Shaping a minibinder against an Acinetobacter DsrH-like protein

The target is a DsrH-like protein from Acinetobacter, and the sequence used here may be a single domain of it. The site is a mostly helical, largely hydrophobic surface near the C-terminus, with nearby strands and loops contributing.

Target sequence: MKTSTLFLVQASYACTPHTFSKLLKMAAADDQVVLMGDAAMHAANPVIKHFSCAILAAEQALIPAGFISDHLTVLDYAQFADLCLQHSRVVTLK

Starting sequence of the 68-residue minibinder: SKFSDEEIQKLADAVSDFKKFLNGEISEEEVISSLKSFIADVVSSGGDLEYGISQAKAILRMIKKAKN

In silico complex, binder last:
């Protein structure tokens, strides 16, 4: 069981940059971030390099090649479920 | 949003598996597999993920406590 926090970023497309600013202040070095829903469309944002950051394969598939940071870890649904159960604390940011 | 009928059934199946685990019929790993299947279905269908994770975590906590 990991004691770090798993952050699920589910903000609107327009609000996601604000959420990133919050994460820069609140996330510890060993925390994990997952971009989901409309927030996944920020997959090329340079700020992603500051986090251990992931995207779901199903949502990555919707994003044109070259608009996805190579720092993102890609998770299928089973890997995502495992990640959720491995962390003692899961926080949704909407 | 709320769970679909399929998601409700998968959570019910995970609870049933937890009861079997308490009776020594199946392993902890089998219950965890059911919980993962439930979460995977919630995320893939766009269900209420925060609530679904909360429910799965409650069962996982009971498993860990029962092992002590």
């Amino acid at each position: 069981m990991k004691t770090s926090t798993l952050f699920l970023v589910q903000a609107s497309y327009a609000c996601t940059p604000h959420t990133f600013s919050k994460l820069l202040k609140m996330a510890a070095a060993d925390d994990q971030v997952v971009l989901m829903g409309d927030a996944a469309m920020h997959a090329a944002n340079p700020v992603i390099k500051h986090f251990s950051c992931a995207i779901l394969a199903a949502e990555q598939a919707l994003i044109p090649a070259g608009f996805i940071s190579d720092h993102l870890t890609v998770l299928d649904y089973a890997q995502f479920a495992d990640l959720c159960l491995q962390h003692s604390r899961v926080v949704t940011l909407k | 949003s709320k769970f679909s009928d399929e998601e409700i059934q998968k959570l019910a199946d995970a609870v049933s598996d937890f009861k079997k685990f308490l009776n020594g019929e199946i392993s902890e790993e089998e219950v965890i597999s059911s919980l993962k299947s439930f979460i995977a279905d919630v995320v893939s269908s766009g269900g209420d993920l925060e609530y679904g994770i909360s429910q799965a975590k409650a069962i996982l906590r009971m498993i860990k406590k029962a092992k002590n």

All structures and binding effects described here come from computation, and none is an experimental measurement.

At the start, binder helix 2 lays A40, V43 and S44 against target Y77, with V43 also reaching target F80. Binder I39 rests on target A81 and L85, and binder K36 forms a salt bridge with target D82. From binder helix 3, L49 meets target M36 and F80, I53 meets target C84 and V90, and L60 meets target L85. Binder K57 hydrogen-bonds to the backbone of target C84 and H87.

Every mutation is in the binder. Each design is made from, and compared with, the best one so far, called the parent sequence.

What happens with I32→F and S44→K, both in helix 2?

Result: The design ranks higher and becomes the parent sequence. Binder I32 only grazes target L85, whereas the larger phenylalanine packs against it, and binder K36 now does too. Lysine at 44 lies against target Y77, as serine does. Better coverage of the hydrophobic leucine is a plausible cause, though neither mutation is tested alone.

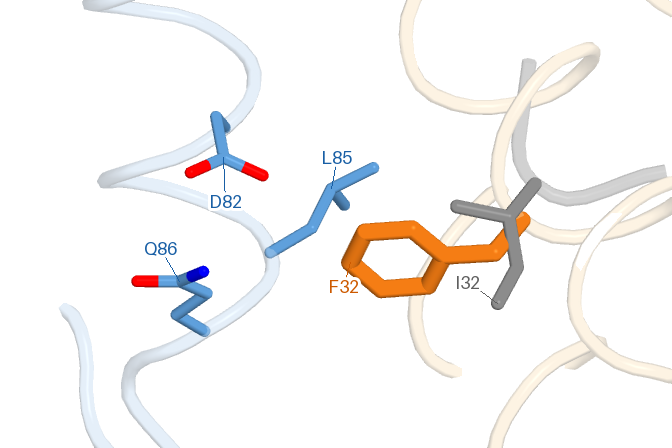
I32→F beside target D82, L85 and Q86, with the old side chain in gray, the new one in orange and target residues in blue. Only one of the repeated predictions is pictured each time, with dashes for its possible hydrogen bonds; some don't hold up in repeat predictions, and the text doesn't count them.

How does the binder respond to A40→I in helix 2 and A56→F in helix 3?

Result: Computed binding goes down sharply. In the parent sequence, A40 sits against target Y77 and A56 just brushes target L85, but the variant cannot be placed reliably on the target. One or both positions may lack room for a bulky side chain.

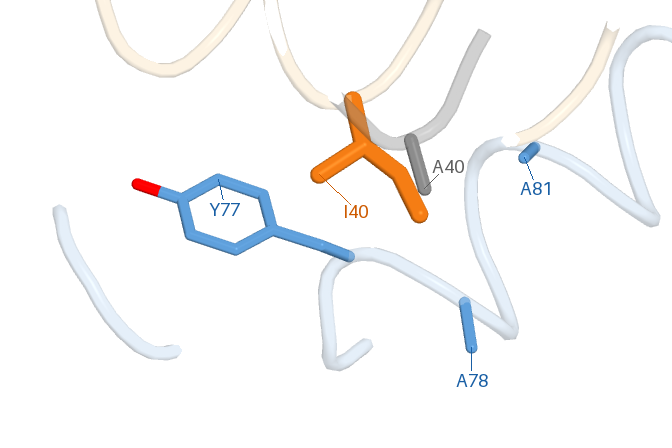
A40→I with target Y77, A78 and A81.

What about A40→S, paired with L60→V in helix 3?

Result: The modelled interface deteriorates. Serine trades alanine's packing against target Y77 for glancing contact with target Y77, A78 and A81. The shorter valine only skims target M1 and L85, and binder F32 also loses its hold on that leucine. Thinner hydrophobic contact at either spot could explain the drop.

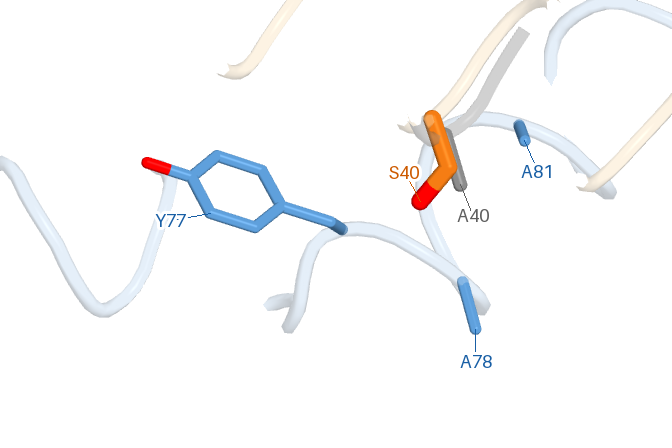
A40→S with target Y77, A78 and A81.

What do the adjacent helix 2 mutations I39→M and A40→L do?

Result: This design ranks far lower. In the parent sequence, I39 rests on target A81 and A40 on target Y77, while the variant has no dependable bound arrangement. Both replacements are hydrophobic, which suggests a problem of size or shape.

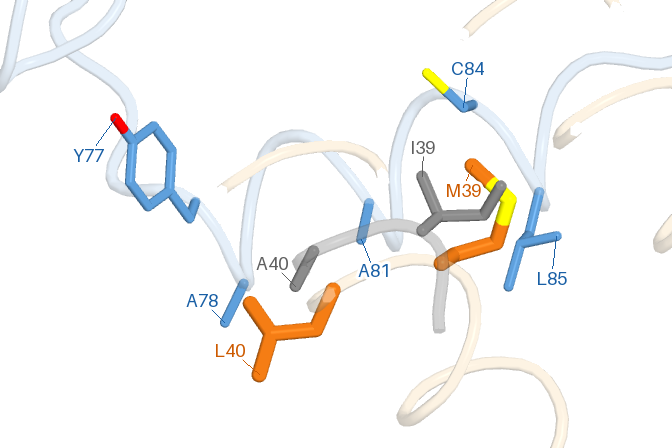
I39→M and A40→L with target Y77, A78, A81, C84 and L85.

How do F32→K, K44→S and K57→I fare together?

Result: They are predicted to be harmful. Lysine at 32 hardly reaches target L85, which the phenylalanine covers, while serine at 44 keeps contact with target Y77. The isoleucine side chain at 57 cannot hydrogen-bond to the backbone of target C84 and H87, and only grazes target S88 and V90. A new contact between binder L60 and target M1 apparently does not make up for these losses.

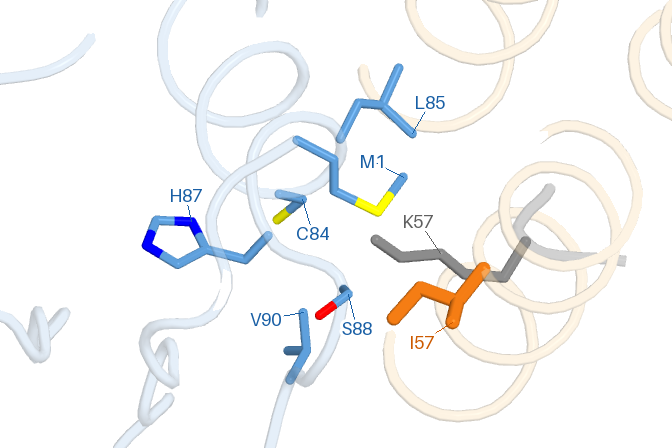
K57→I with target M1, C84, L85, H87, S88 and V90.

What follows from K2→S, F32→I and K44→S?

Result: Computed binding goes down. Binder position 2, in a loop, has no lasting target contact with either residue. The other mutations restore the starting residues, so packing against target L85 fades while contact with target Y77 stays. This supports the value of binder F32 and K44 as a pair, without separating them.

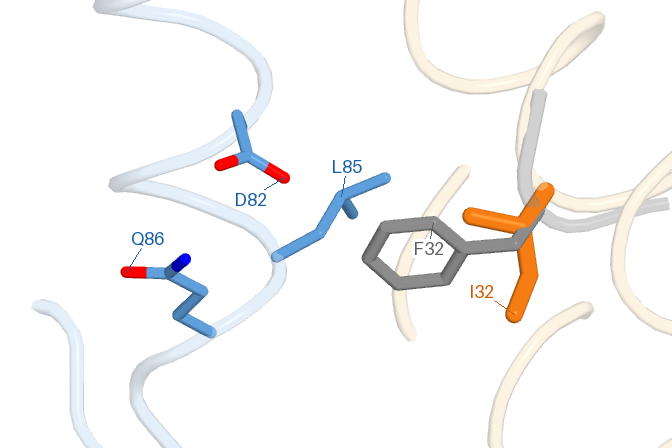
F32→I with target D82, L85 and Q86.

What is the effect of I39→R in helix 2 with I53→Q and A56→L in helix 3?

Result: The design ranks much lower, and its position on the target is uncertain. In the parent sequence, I39 meets target A81, I53 meets target C84 and V90, and A56 lies at the edge of target L85. Charged or polar groups probably suit these nonpolar partners poorly, and leucine at 56 may add crowding.

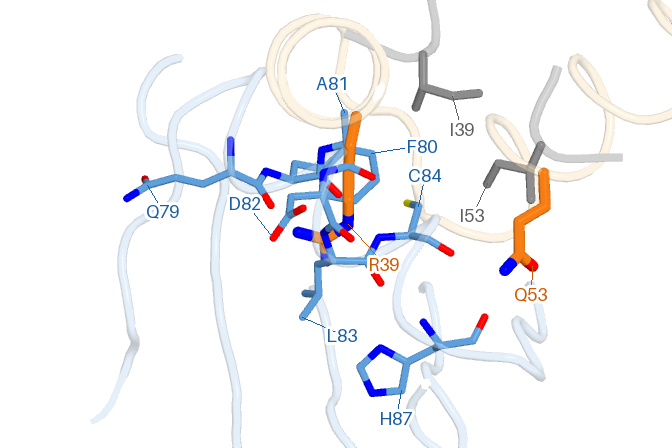
I53→Q and I39→R overlaid on the parent sequence's pose, with target residues including F80, A81, D82 and C84.

Where do K44→Y, I53→L and K57→D lead?

Result: Computed binding falls steeply, and no trustworthy complex emerges. The parent sequence has K44 against target Y77, I53 against target C84 and V90, and K57 bonded to the backbone of target C84 and H87. Aspartate is a poor partner for backbone carbonyls at the end of a helix, although the altered shapes at 44 and 53 may also matter.

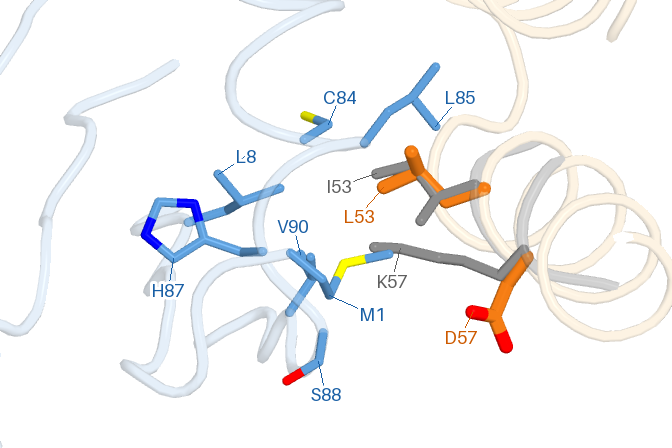
I53→L and K57→D overlaid on the parent sequence's pose, with target residues including C84, L85, H87 and V90.

And K44→M combined with A56→Y?

Result: The pair is predicted to be very harmful. Binder K44 lies along target Y77 and A56 lightly touches target L85 beforehand, but the variant has no reliable placement. Phenylalanine, leucine and tyrosine at binder position 56 all accompany this outcome, suggesting limited space there, though each comes with other mutations.

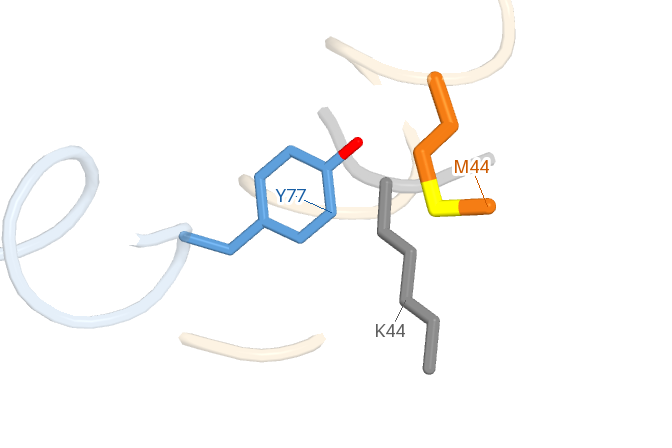
K44→M with target Y77.

What does reversing charges through K36→E and K57→E do?

Result: The design ranks far lower, with no convincing bound structure. In the parent sequence, K36 packs against target D82 and L85 and forms a salt bridge with the aspartate, while K57 bonds to the backbone of target C84 and H87. Glutamate would be expected to repel the aspartate and cannot replace lysine as a hydrogen-bond donor.

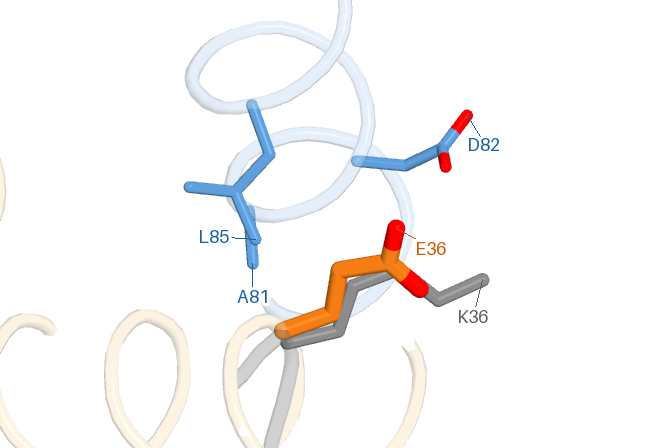
K36→E overlaid on the parent sequence's pose, with target A81, D82 and L85.

What comes of V15→K in helix 1 and S37→D in helix 2?

Result: Computed binding goes up greatly, and both mutations enter the parent sequence. Neither position holds a steady contact with the target, before or after. Elsewhere, binder K57 gains a hydrogen bond to the backbone of target L85. An indirect effect on the binder's fold is possible, but the contacts do not explain so large a gain.

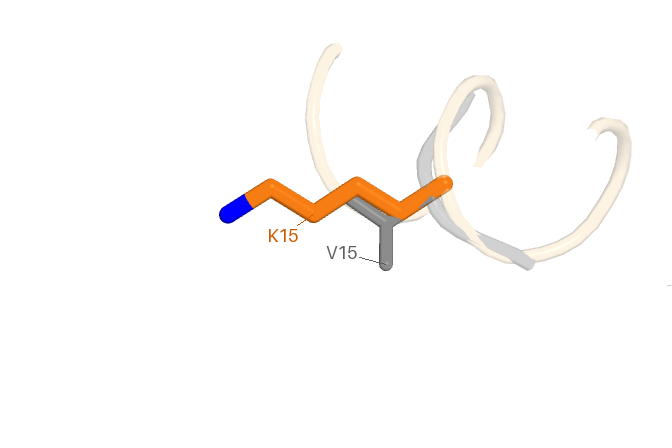
V15→K, with no target residue near enough to draw.

How do I8→L in helix 1 and L60→K in helix 3 compare with the parent sequence?

Result: The variant ranks lower. Binder position 8 stays off the interface. Lysine at 60 keeps the packing against target L85 and adds a hydrogen bond to its backbone, but binder F32 loses its packing and K57 its hydrogen bond with that same residue. The new bond seems to come at the expense of existing interactions.

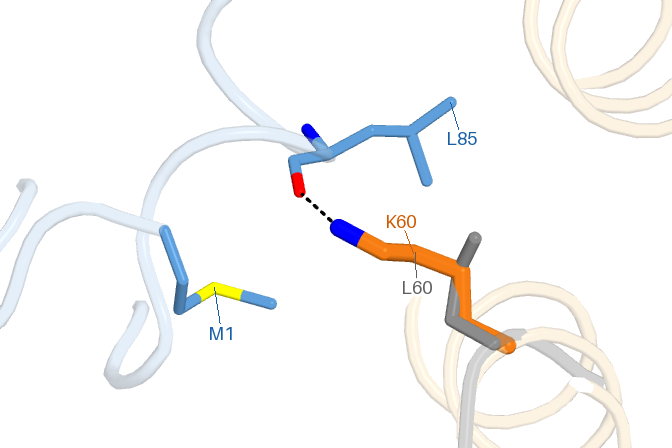
L60→K with target M1 and L85.

What happens when helix 3 takes L49→V and K57→Y?

Result: The modelled interface deteriorates badly. Leucine at 49 spans target M36 and F80, whereas valine reaches only F80. Tyrosine at 57 retains hydrogen bonds to the backbone of target C84, L85 and H87 and packs against target M1 and L85, while binder L60 loses its packing on that leucine. The cost may lie in the shorter reach at 49, the lost charge at 57 or the displacement of L60.

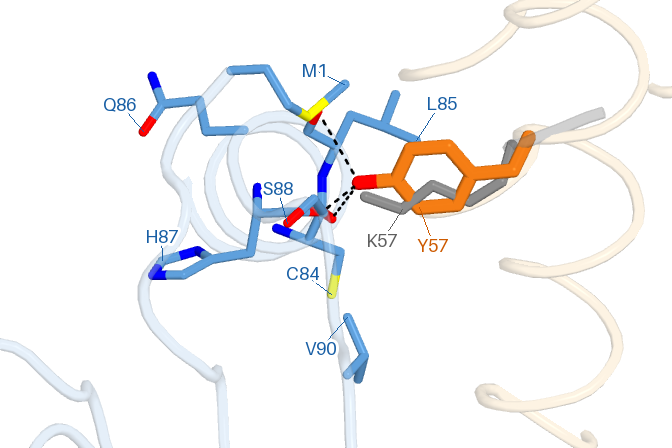
K57→Y with target residues including M1, C84, L85 and H87.

What about E7→D in helix 1, I26→V in a loop and E30→K in helix 2?

Result: Together they are predicted to be helpful, and this design becomes the parent sequence. None of these positions engages the target steadily in either form, and binder K57 gives up its hydrogen bond to the backbone of target L85. The contacts leave the gain unexplained.

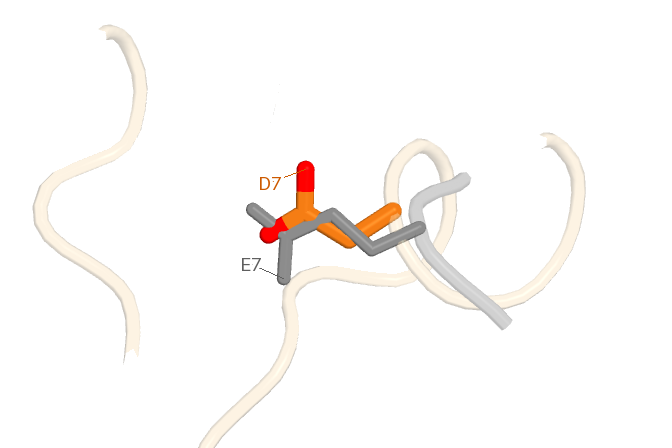
E7→D, with no target residue near enough to draw.

How do V43→M in helix 2 and E50→H in helix 3 play out?

Result: Computed binding goes down. Methionine keeps valine's contacts with target Y77 and F80 and extends to target M36, but binder L49 loses its own contact there. Histidine at 50 does not maintain glutamate's packing against target T92. The methionine may simply take over a neighbour's contact while the interface gives up another.

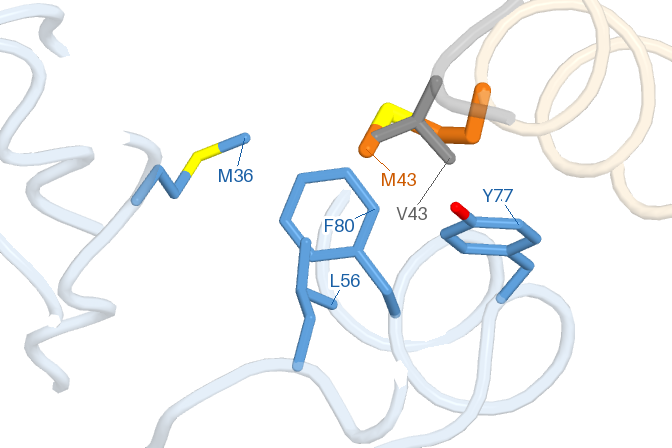
V43→M with target M36, L56, Y77 and F80.

What does trimming side chains with A40→G and L60→A do?

Result: The design ranks lower. Without alanine's methyl group to rest on target Y77, glycine only skims that residue and target A81. Binder position 60, already in only faint contact with target L85 in this parent sequence, loses touch with it. Binder I39 gains packing against target F80 and L85, while binder K36 loses its packing on the latter. The methyl at 40 may be a useful fit, and glycine may also loosen the helix.

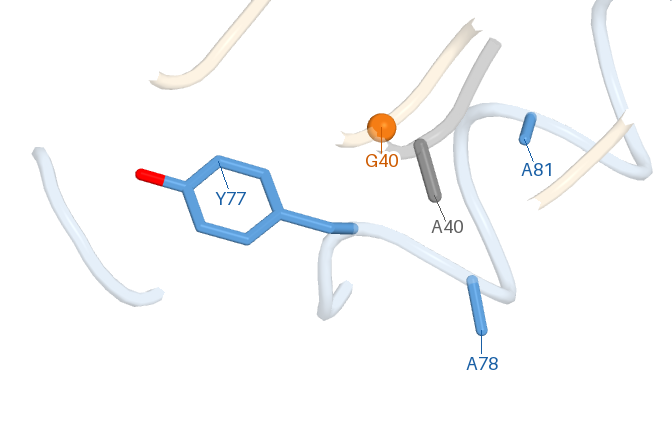
A40→G with target Y77, A78 and A81.

What is the outcome of V43→A with K57→L?

Result: The pair is predicted to be harmless, ranking about the same, and the parent sequence is kept. Alanine at 43 still meets target Y77 and F80. Leucine at 57 exchanges the hydrogen bonds to target C84 and H87 for packing against target L85, which binder I39 now also contacts. Hydrophobic contact may offset the lost bonds.

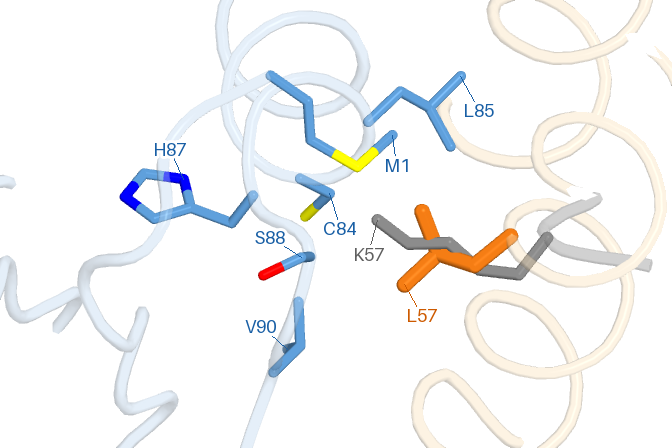
K57→L with target M1, C84, L85, H87, S88 and V90.

The best design overall carries E7→D, V15→K, I26→V, E30→K, I32→F, S37→D and S44→K. It ranks far higher than the start, and its interface is predicted with confidence.

Final sequence: SKFSDEDIQKLADAKSDFKKFLNGEVSEEKVFSSLKDFIADVVKSGGDLEYGISQAKAILRMIKKAKN

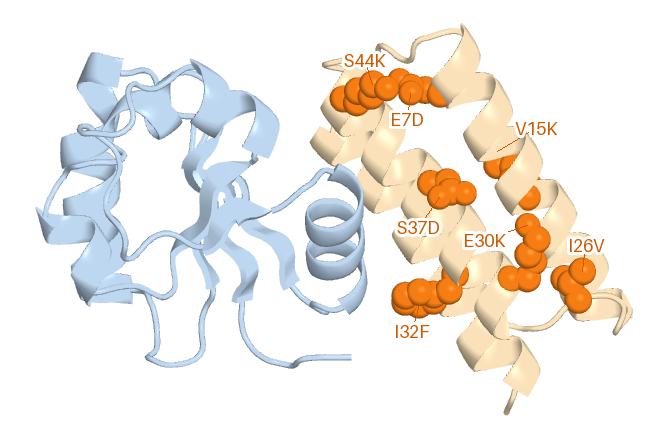
The whole final complex, with the target in pale blue, the binder in pale orange and side chains that differ from the start as orange spheres.

What does this target want from a binder? The predictions favor a pair of helices covering its hydrophobic surface. On binder helix 2, that means an aromatic F32 against target L85, a positive K36 beside target D82, and an aliphatic I39 on target A81. Around target Y77, they favor alanine at binder position 40, a compact valine or alanine at 43, and lysine at 44, whose benefit is seen only alongside F32. On binder helix 3, they favor a hydrophobic L49 long enough to span target M36 and F80, E50 against target T92, and a nonpolar I53 on target C84. Binder K57 supplies hydrogen bonds to the backbone of target C84 and H87, although leucine is tolerated there together with V43→A. Positions away from the interface also deserve attention, since the largest predicted gain comes from them.

Because the mutations come in groups, the things to avoid are inferences. The predictions disfavor acidic residues at binder positions 36 and 57, bulk at 40 and 56, charged or polar replacements at 39 and 53, and changes that thin the packing against target M36, Y77 or L85.